Scientist: The target is a Fido domain-containing protein from Hyphomicrobiales: MQSLQSEPLWLPTEVVVKINLIHTAALGENHALLFPEKLEGAMMRPRNLWDYEEPDAVSLAVSYMHGIASAHAFEQGNKRTGFDAGFAFLGANGLTIHPEADTELMAVSFIELIERTITTADFEAHLSEYIVPVDI

The starting design is a 73-residue minibinder: MTDEERKKAVRKMIKEFERIAKKAKHPELRRFIEMSIEVLKEMLEKGDNPRIILLLAFGAAFWIRLYGLIYGR

This is the structural model for those sequences.
């Protein structure tokens, strides 16, 4: 995937909080943002990556996913919130998942990333195989 | 996109989510879709920023397509 040519549309923190509400309510879990400062830190990681590197959209999405999932800012649903937030970012920036995407492999690979059994680069490579521009 | 175009897109996505929820076999997926619909409808009724509503709708749509391991079979 090519490096972005212009600044993307960034996720507002309130979107991530709403994503957590949806996931926790679906499973009867508690929706609680315990550490707002940790979430703020996670939300800045993709912006810092943009400022100092030439990332593609997948790299930015994975920065959201990993940052949010690992920050533990929420009482429950951190991994699901992070994973979902990355796809919200991609969708807002004109990207879609290929119809033949192996969604089970993506989810397993994300857990492996969080557990540090694969690298960020490994996960980005897996995700990039299935992410395509909407303009076809 | 204009804000009116964003709201129309969200309403269209909500209708598609409603169709998917009726067919969903897994109660956890169905509850996720139903909660997504509830949140999106509430934000539209309150006049929340259409850009934010559309972002949430995209996240829900991608999650529904990636349904799998997390909810089981």
């Amino acid at each position: 995937m090519q490096s972005l040519q212009s600044e993307p549309l960034w996720l507002p923190t309130e979107v991530v909080v709403k994503i957590n509400l949806i996931h926790t309510a679906a499973l009867g879990e508690n929706h609680a943002l315990l550490f707002p400062e940790k979430l703020e830190g996670a939300m800045m990681r993709p912006r810092n990556l943009w400022d100092y590197e030439e990332p593609d959209a997948v790299s930015l999405a994975v920065s959201y996913m990993h940052g949010i999932a690992s920050a533990h800012a929420f009482e429950q649903g951190n991994k699901r919130t992070g994973f979902d937030a990355g796809f919200a970012f991609l969708g807002a920036n004109g990207l879609t998942i290929h119809p033949e995407a192996d969604t089970e492999l993506m989810a397993v690979s994300f857990i492996e990333l969080i557990e540090r059994t694969i690298t960020t680069a490994d996960f980005e490579a897996h995700l990039s195989e299935y992410i395509v521009p909407v303009d076809i | 996109m204009t804000d009116e175009e964003r709201k129309k897109a969200v309403r269209k996505m909500i209708k598609e989510f409603e169709r998917i929820a009726k067919k969903a076999k897994h109660p956890e997926l169905r509850r996720f879709i139903e909660m997504s619909i509830e949140v999106l409808k509430e934000m539209l009724e309150k006049g929340d920023n259409p850009r934010i509503i559309l972002l949430l709708a995209f996240g829900a749509a991608f999650w529904i397509r990636l349904y799998g391991l997390i909810y089981g079979r």

Where do they meet?

Colleague: Every structure and binding effect here is computed rather than measured. The binder's second helix lies against target Ile22, His23, Ala25, Ala26 and Leu27. Its third helix covers a largely nonpolar surface including target Val15, Ile19, Phe83, Phe87 and Ile97, with charged Arg80 and Asp84 alongside.

Scientist: We compare each step with the parent sequence, the best binder so far. Judge the Phe32→Trp/Trp63→His variant: does binding drop?

Colleague: No, predicted binding holds steady, so the parent sequence stays. Binder Trp32 keeps the old contacts and adds a hydrogen bond to target His23. Binder His63 hydrogen-bonds to target Asp84 but gives up His23, Arg80 and Phe83, and the binder shifts. Gains and losses may cancel.

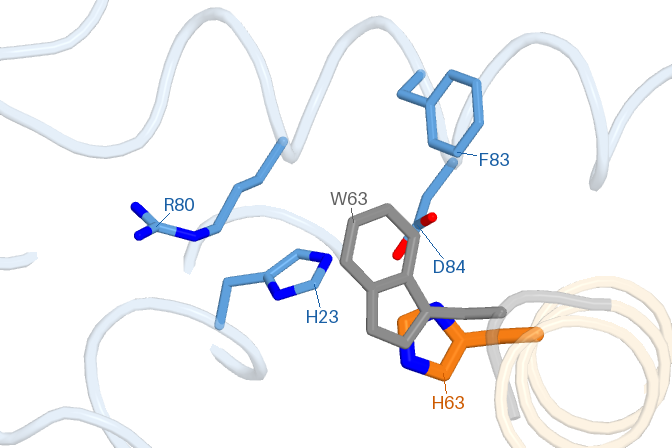
Trp63→His near target His23, Arg80, Phe83 and Asp84, with the old side chain gray, the new one orange and target residues blue. In every panel, a dashed line is a polar contact in that particular model; only those that persist from model to model count as bonds in the text.

Scientist: Can Glu28→Lys be regarded as beneficial?

Colleague: No, it is predicted to be inconsequential and is not kept. Either side chain rests against target Leu27 from the second helix, and that nonpolar neighbour probably cares little about the sign of the charge.

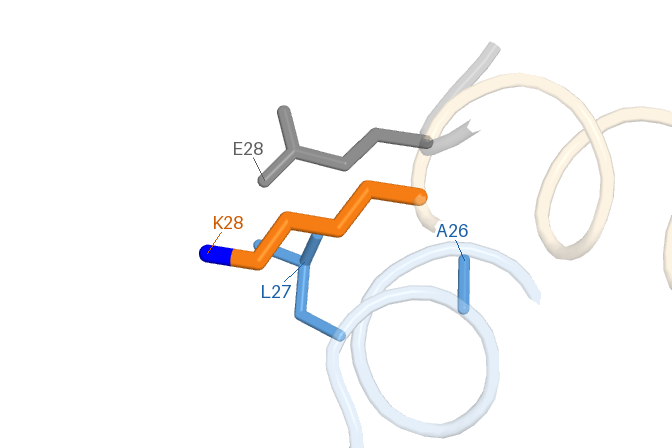
Glu28→Lys beside target Ala26 and Leu27.

Scientist: Is the binder worse than the parent sequence after Leu66→Met?

Colleague: No, it is expected to bind about the same, so leucine stays. On the third helix, methionine retains target Thr103 and also reaches Ala107, apparently too little extra surface to matter.

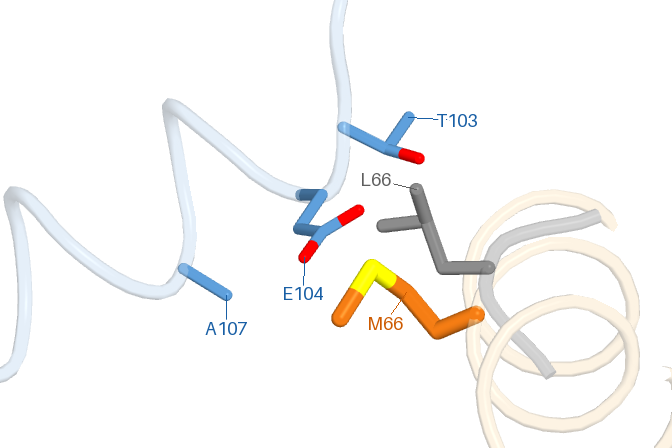
Leu66→Met near target Thr103, Glu104 and Ala107, with the old binder overlaid on the new pose.

Scientist: Is binding gained or reduced with Leu69→Lys?

Colleague: Gained, in the prediction, and Lys69 enters the parent sequence. Near the end of the third helix, leucine only grazes target Glu104. Lysine hydrogen-bonds to the backbone of target Pro99 and Ala101. Its long, amine-tipped side chain plausibly suits this loop's carbonyl oxygens.

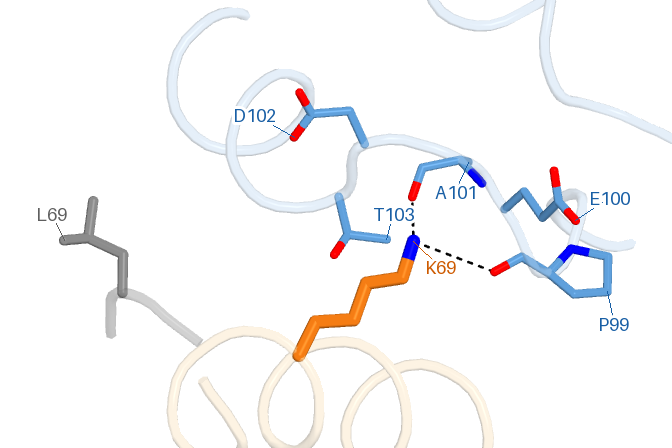
Leu69→Lys beside target Pro99 through Thr103, with the old binder overlaid on the new pose.

Scientist: How does Ile70→His alter recognition of the target?

Colleague: Modelled recognition is essentially unchanged, and isoleucine stays. It leans on target Glu104, which histidine hardly reaches, so this third-helix contact seems to contribute little.

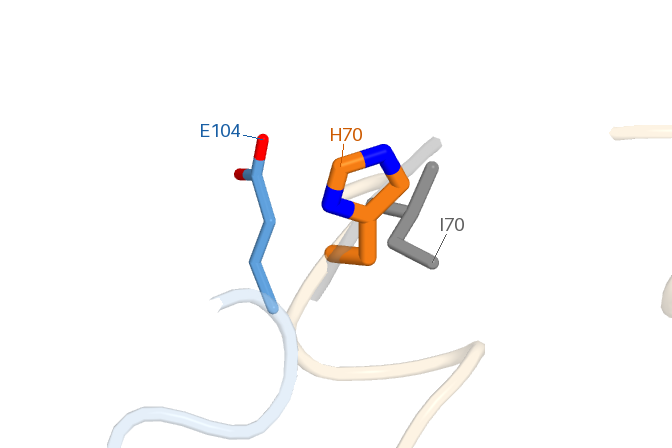
Ile70→His beside target Glu104.

Scientist: Does Met35→Phe/Ser36→Glu reduce affinity?

Colleague: Yes, predicted affinity falls sharply, and the pair is dropped. In the parent's second helix, Met35 sits against target Ile22 and Ala25, while Ser36 skims Ile22. The variant cannot be placed reliably. A rigid ring or a charge may fit this nonpolar patch poorly, but neither can be singled out.

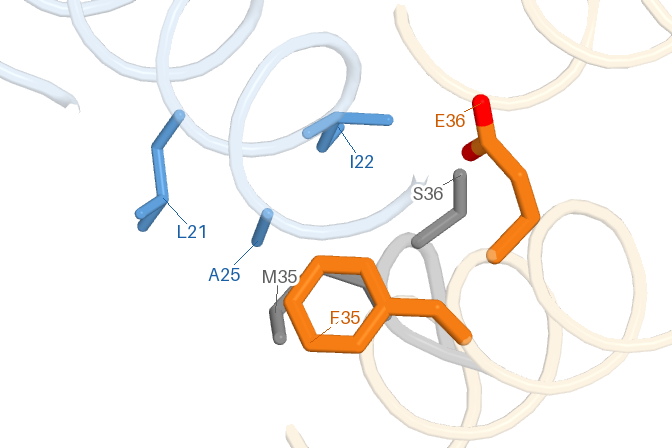
Met35→Phe/Ser36→Glu near target Leu21, Ile22 and Ala25.

Scientist: Judge Trp63→Met: does binding drop?

Colleague: No, predicted binding climbs greatly, and Met63 is carried forward. In the parent, tryptophan touches target His23, Arg80, Phe83 and Asp84 and hydrogen-bonds to His23. Methionine loses that bond and the Arg80 contact but keeps the rest. Binder Phe62 and Arg65 now reach target Thr103, and Arg65 bonds to the backbone of target His98. A slimmer, flexible side chain may let the third helix settle better.

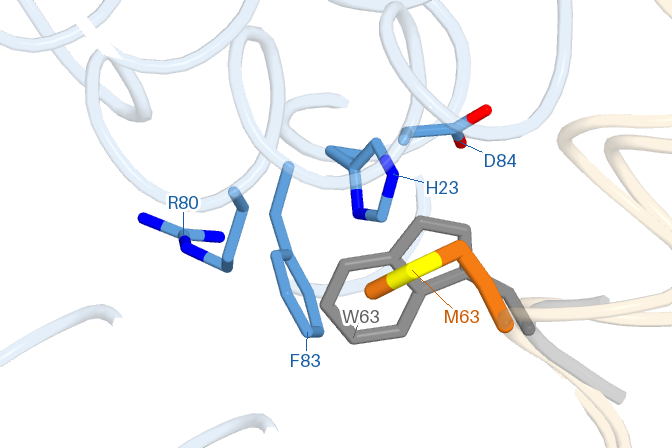
Trp63→Met among target His23, Arg80, Phe83 and Asp84.

Scientist: Can Arg31→Val/Leu55→Asp be considered helpful for engaging the target?

Colleague: No, the computed effect is negligible, and neither is kept. Binder Val31 still touches target Ala26 but lacks arginine's hydrogen bond to its backbone. On the third helix, Asp55 retains target Leu11 and Val15 while losing Leu9, Pro12 and Ala92. The contacts don't explain why these losses are tolerated.

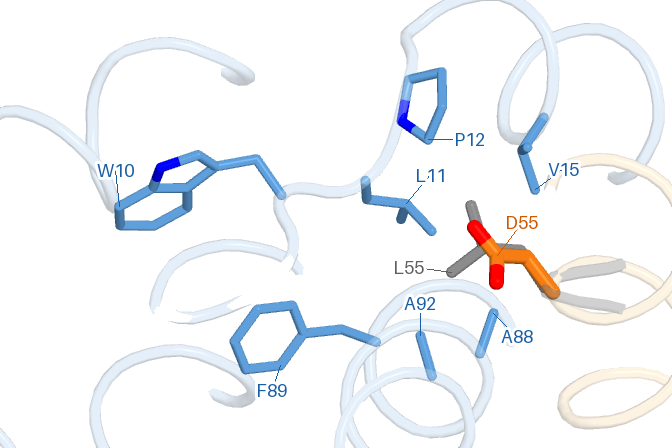
Leu55→Asp near target Leu11, Pro12, Val15 and Ala92.

Scientist: Does Met63→Phe make a worse binder than the parent sequence?

Colleague: Yes, it is predicted to bind far worse, so methionine stays. Both touch target His23, Phe83 and Asp84, but binder Leu55 loses target Leu9 and Pro12, and binder Leu56 loses target Ile22. The stiff ring may disturb how the helix sits.

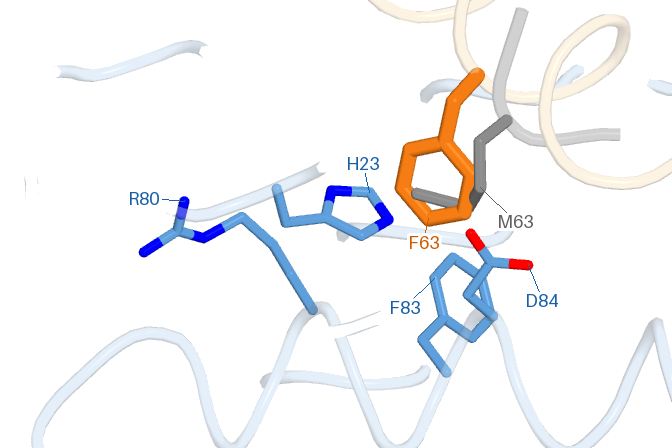
Met63→Phe among target His23, Arg80, Phe83 and Asp84.

Scientist: Is binding gained or reduced with Arg65→Trp?

Colleague: Greatly reduced, by prediction, so arginine remains. From the third helix it hydrogen-bonds to the backbone of target Ile97 and His98. Tryptophan lies against target Ile97, Pro99 and Thr103 without those bonds, suggesting that bulk cannot substitute for well-placed donors.

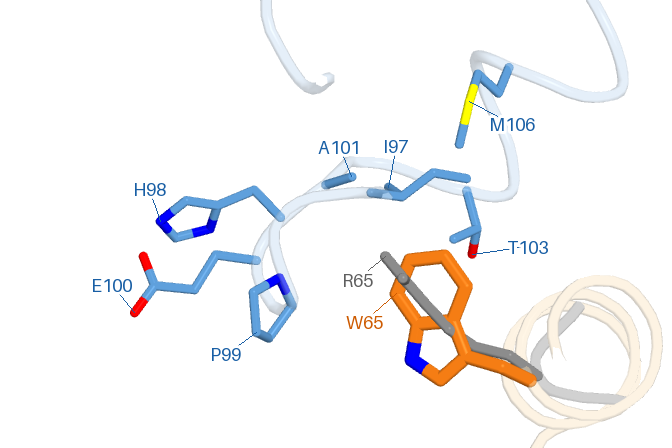
Arg65→Trp near target Ile97, His98, Pro99 and Thr103.

Scientist: How does Arg31→Val/Phe62→Ala change recognition?

Colleague: Predicted recognition worsens, and the pair is set aside. Binder Phe62 meets target Phe83, Phe87, Ile97 and Thr103, whereas alanine reaches only Phe87. Binder Val31 again lacks the bond to target Ala26. Since valine is tolerated in the earlier pair, the missing ring is the likelier cause, though it is not isolated.

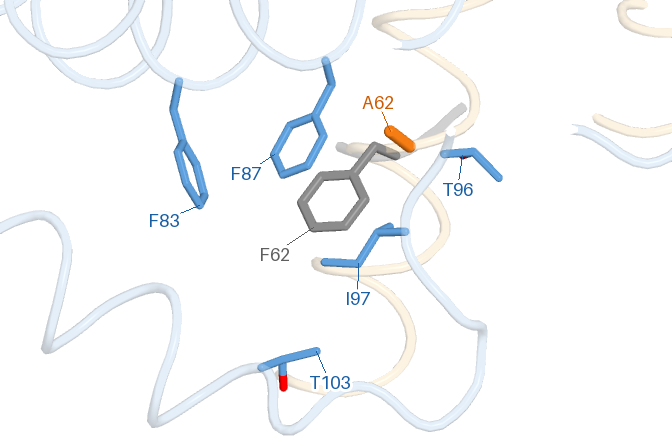
Phe62→Ala near target Phe83, Phe87, Ile97 and Thr103.

Scientist: Does Glu28→Asp reduce affinity?

Colleague: No, it leaves computed affinity about as is, and is not adopted. The shorter acid still meets target Leu27, so reach seems unimportant here.

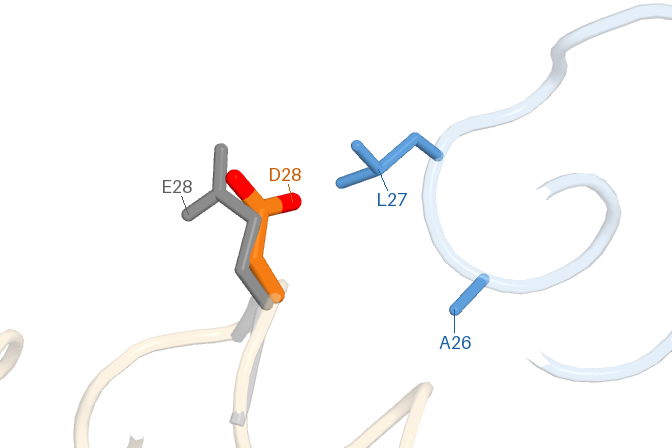
Glu28→Asp beside target Ala26 and Leu27.

Scientist: Judge the Gly59→Ala variant: does binding fall?

Colleague: Yes, predicted binding falls steeply, so glycine stays. In the third helix it lies just within reach of target Asp84, Phe87 and Ala88. Alanine presses against target Ile19 and Ala88, while binder Arg51 and Leu55 lose target Leu9 and binder Phe58 loses target Ala92. Even a methyl group may wedge the surfaces apart.

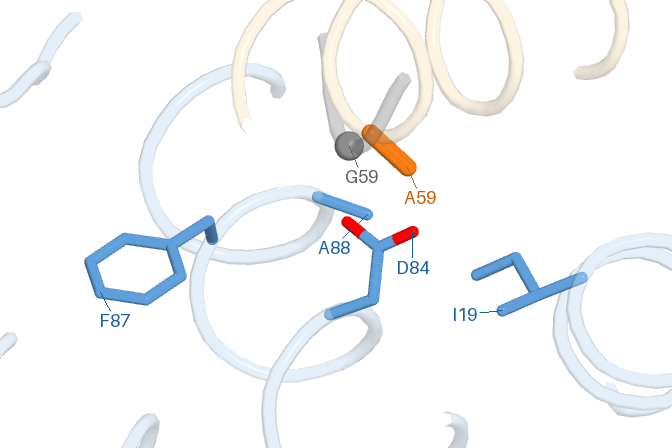
Gly59→Ala among target Ile19, Asp84, Phe87 and Ala88.

Scientist: Can Met63→Val be regarded as beneficial?

Colleague: No, it is predicted to be highly detrimental and is discarded. Valine keeps target His23 and Asp84 but misses Phe83, and binder Phe62 loses target Thr103. A short, branched side chain probably cannot fill the space as methionine does.

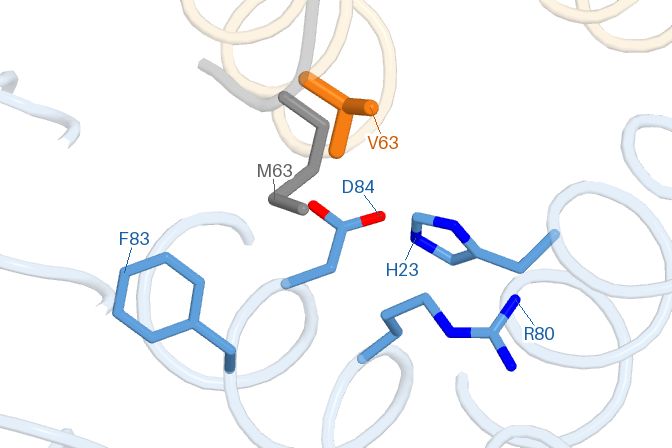
Met63→Val among target His23, Arg80, Phe83 and Asp84.

Scientist: Is the binder worse after Leu55→Arg/Phe62→Leu?

Colleague: Yes, it is expected to bind far worse, and the parent sequence stands. No dependable arrangement emerges, so the new contacts are unknown. Arginine brings a bulky charge where leucine meets target Leu9, Leu11 and Val15, and the other replacement removes the ring beside target Phe83 and Phe87. Either or both could be responsible.

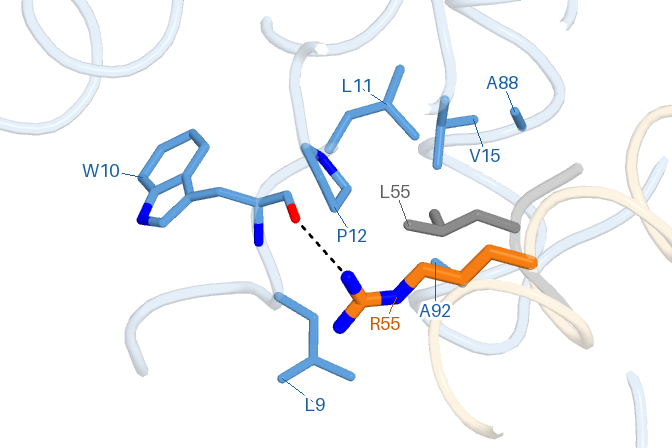
Leu55→Arg near target Leu9, Leu11, Pro12, Val15 and Ala92.

Scientist: Is binding gained or reduced with Leu56→Met?

Colleague: Neither; modelled binding is about the same, so leucine stays. Both touch target Lys18 and Ile19 from the third helix, and methionine trades target Ile22 for Val15, seemingly an even hydrophobic exchange.

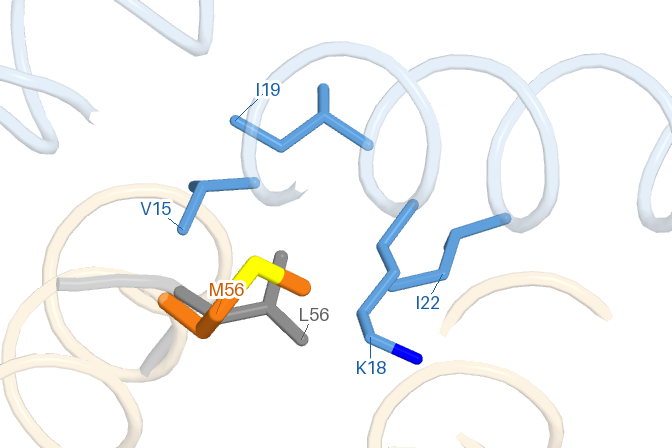
Leu56→Met beside target Val15, Lys18, Ile19 and Ile22.

Scientist: How does Glu28→Asn/Leu55→Gly alter recognition?

Colleague: Predicted recognition improves, and both replacements are kept. Binder Asn28 still touches target Leu27. Glycine gives up leucine's packing and only brushes target Phe87, Ala88, Gly91 and Ala92. Meanwhile, binder Arg51 gains hydrogen bonds to target Asn93 and the Ala92 backbone. Removing bulk may allow that approach, but the two replacements cannot be credited separately.

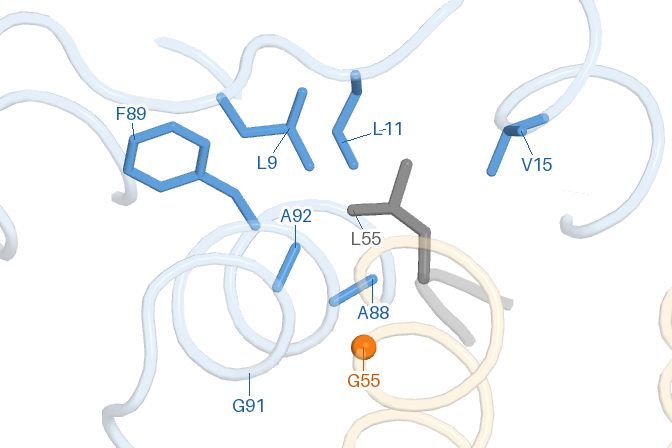
Leu55→Gly near target Leu9, Val15, Ala88, Gly91 and Ala92.

Scientist: Which design is best overall?

Colleague: The one carrying Glu28→Asn/Leu55→Gly/Trp63→Met/Leu69→Lys: MTDEERKKAVRKMIKEFERIAKKAKHPNLRRFIEMSIEVLKEMLEKGDNPRIILGLAFGAAFMIRLYGKIYGR

It is predicted to bind far better than the start, with a confidently modelled interface. Here binder Lys69 forms a salt bridge with target Asp102 instead of its earlier backbone bonds.

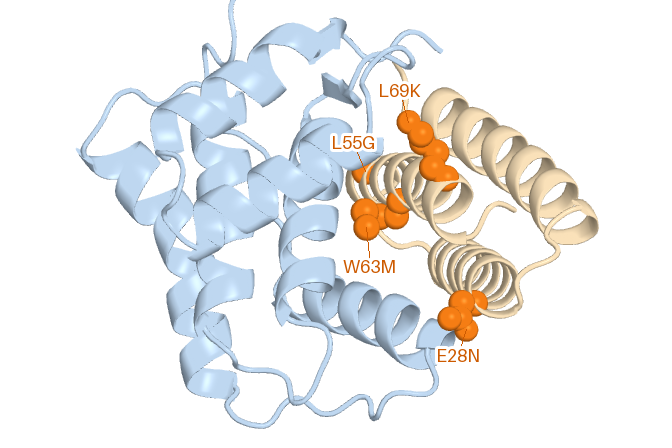
The final complex, with the target pale blue, the binder pale orange and side chains that differ from the start as orange spheres.

Scientist: What does this target want from a binder?

Colleague: The predictions favor a closely seated third helix. On the binder, that means glycine at 59, flexible methionine at 63 against target His23, Phe83 and Asp84, and probably an aromatic ring at 62 against target Phe83 and Phe87. Binder Arg65 and Lys69 supply long, positive side chains for the target's Ile97 to Thr103 stretch. Glycine at binder position 55 is favored together with asparagine at 28, while the single replacements at 28, 56, 66 and 70 matter little.

They disfavor even alanine at binder position 59, tryptophan, phenylalanine or valine at 63, and tryptophan at 65. The pairs that remove binder Phe62 also fare poorly, as does Met35→Phe/Ser36→Glu beside target Ile22.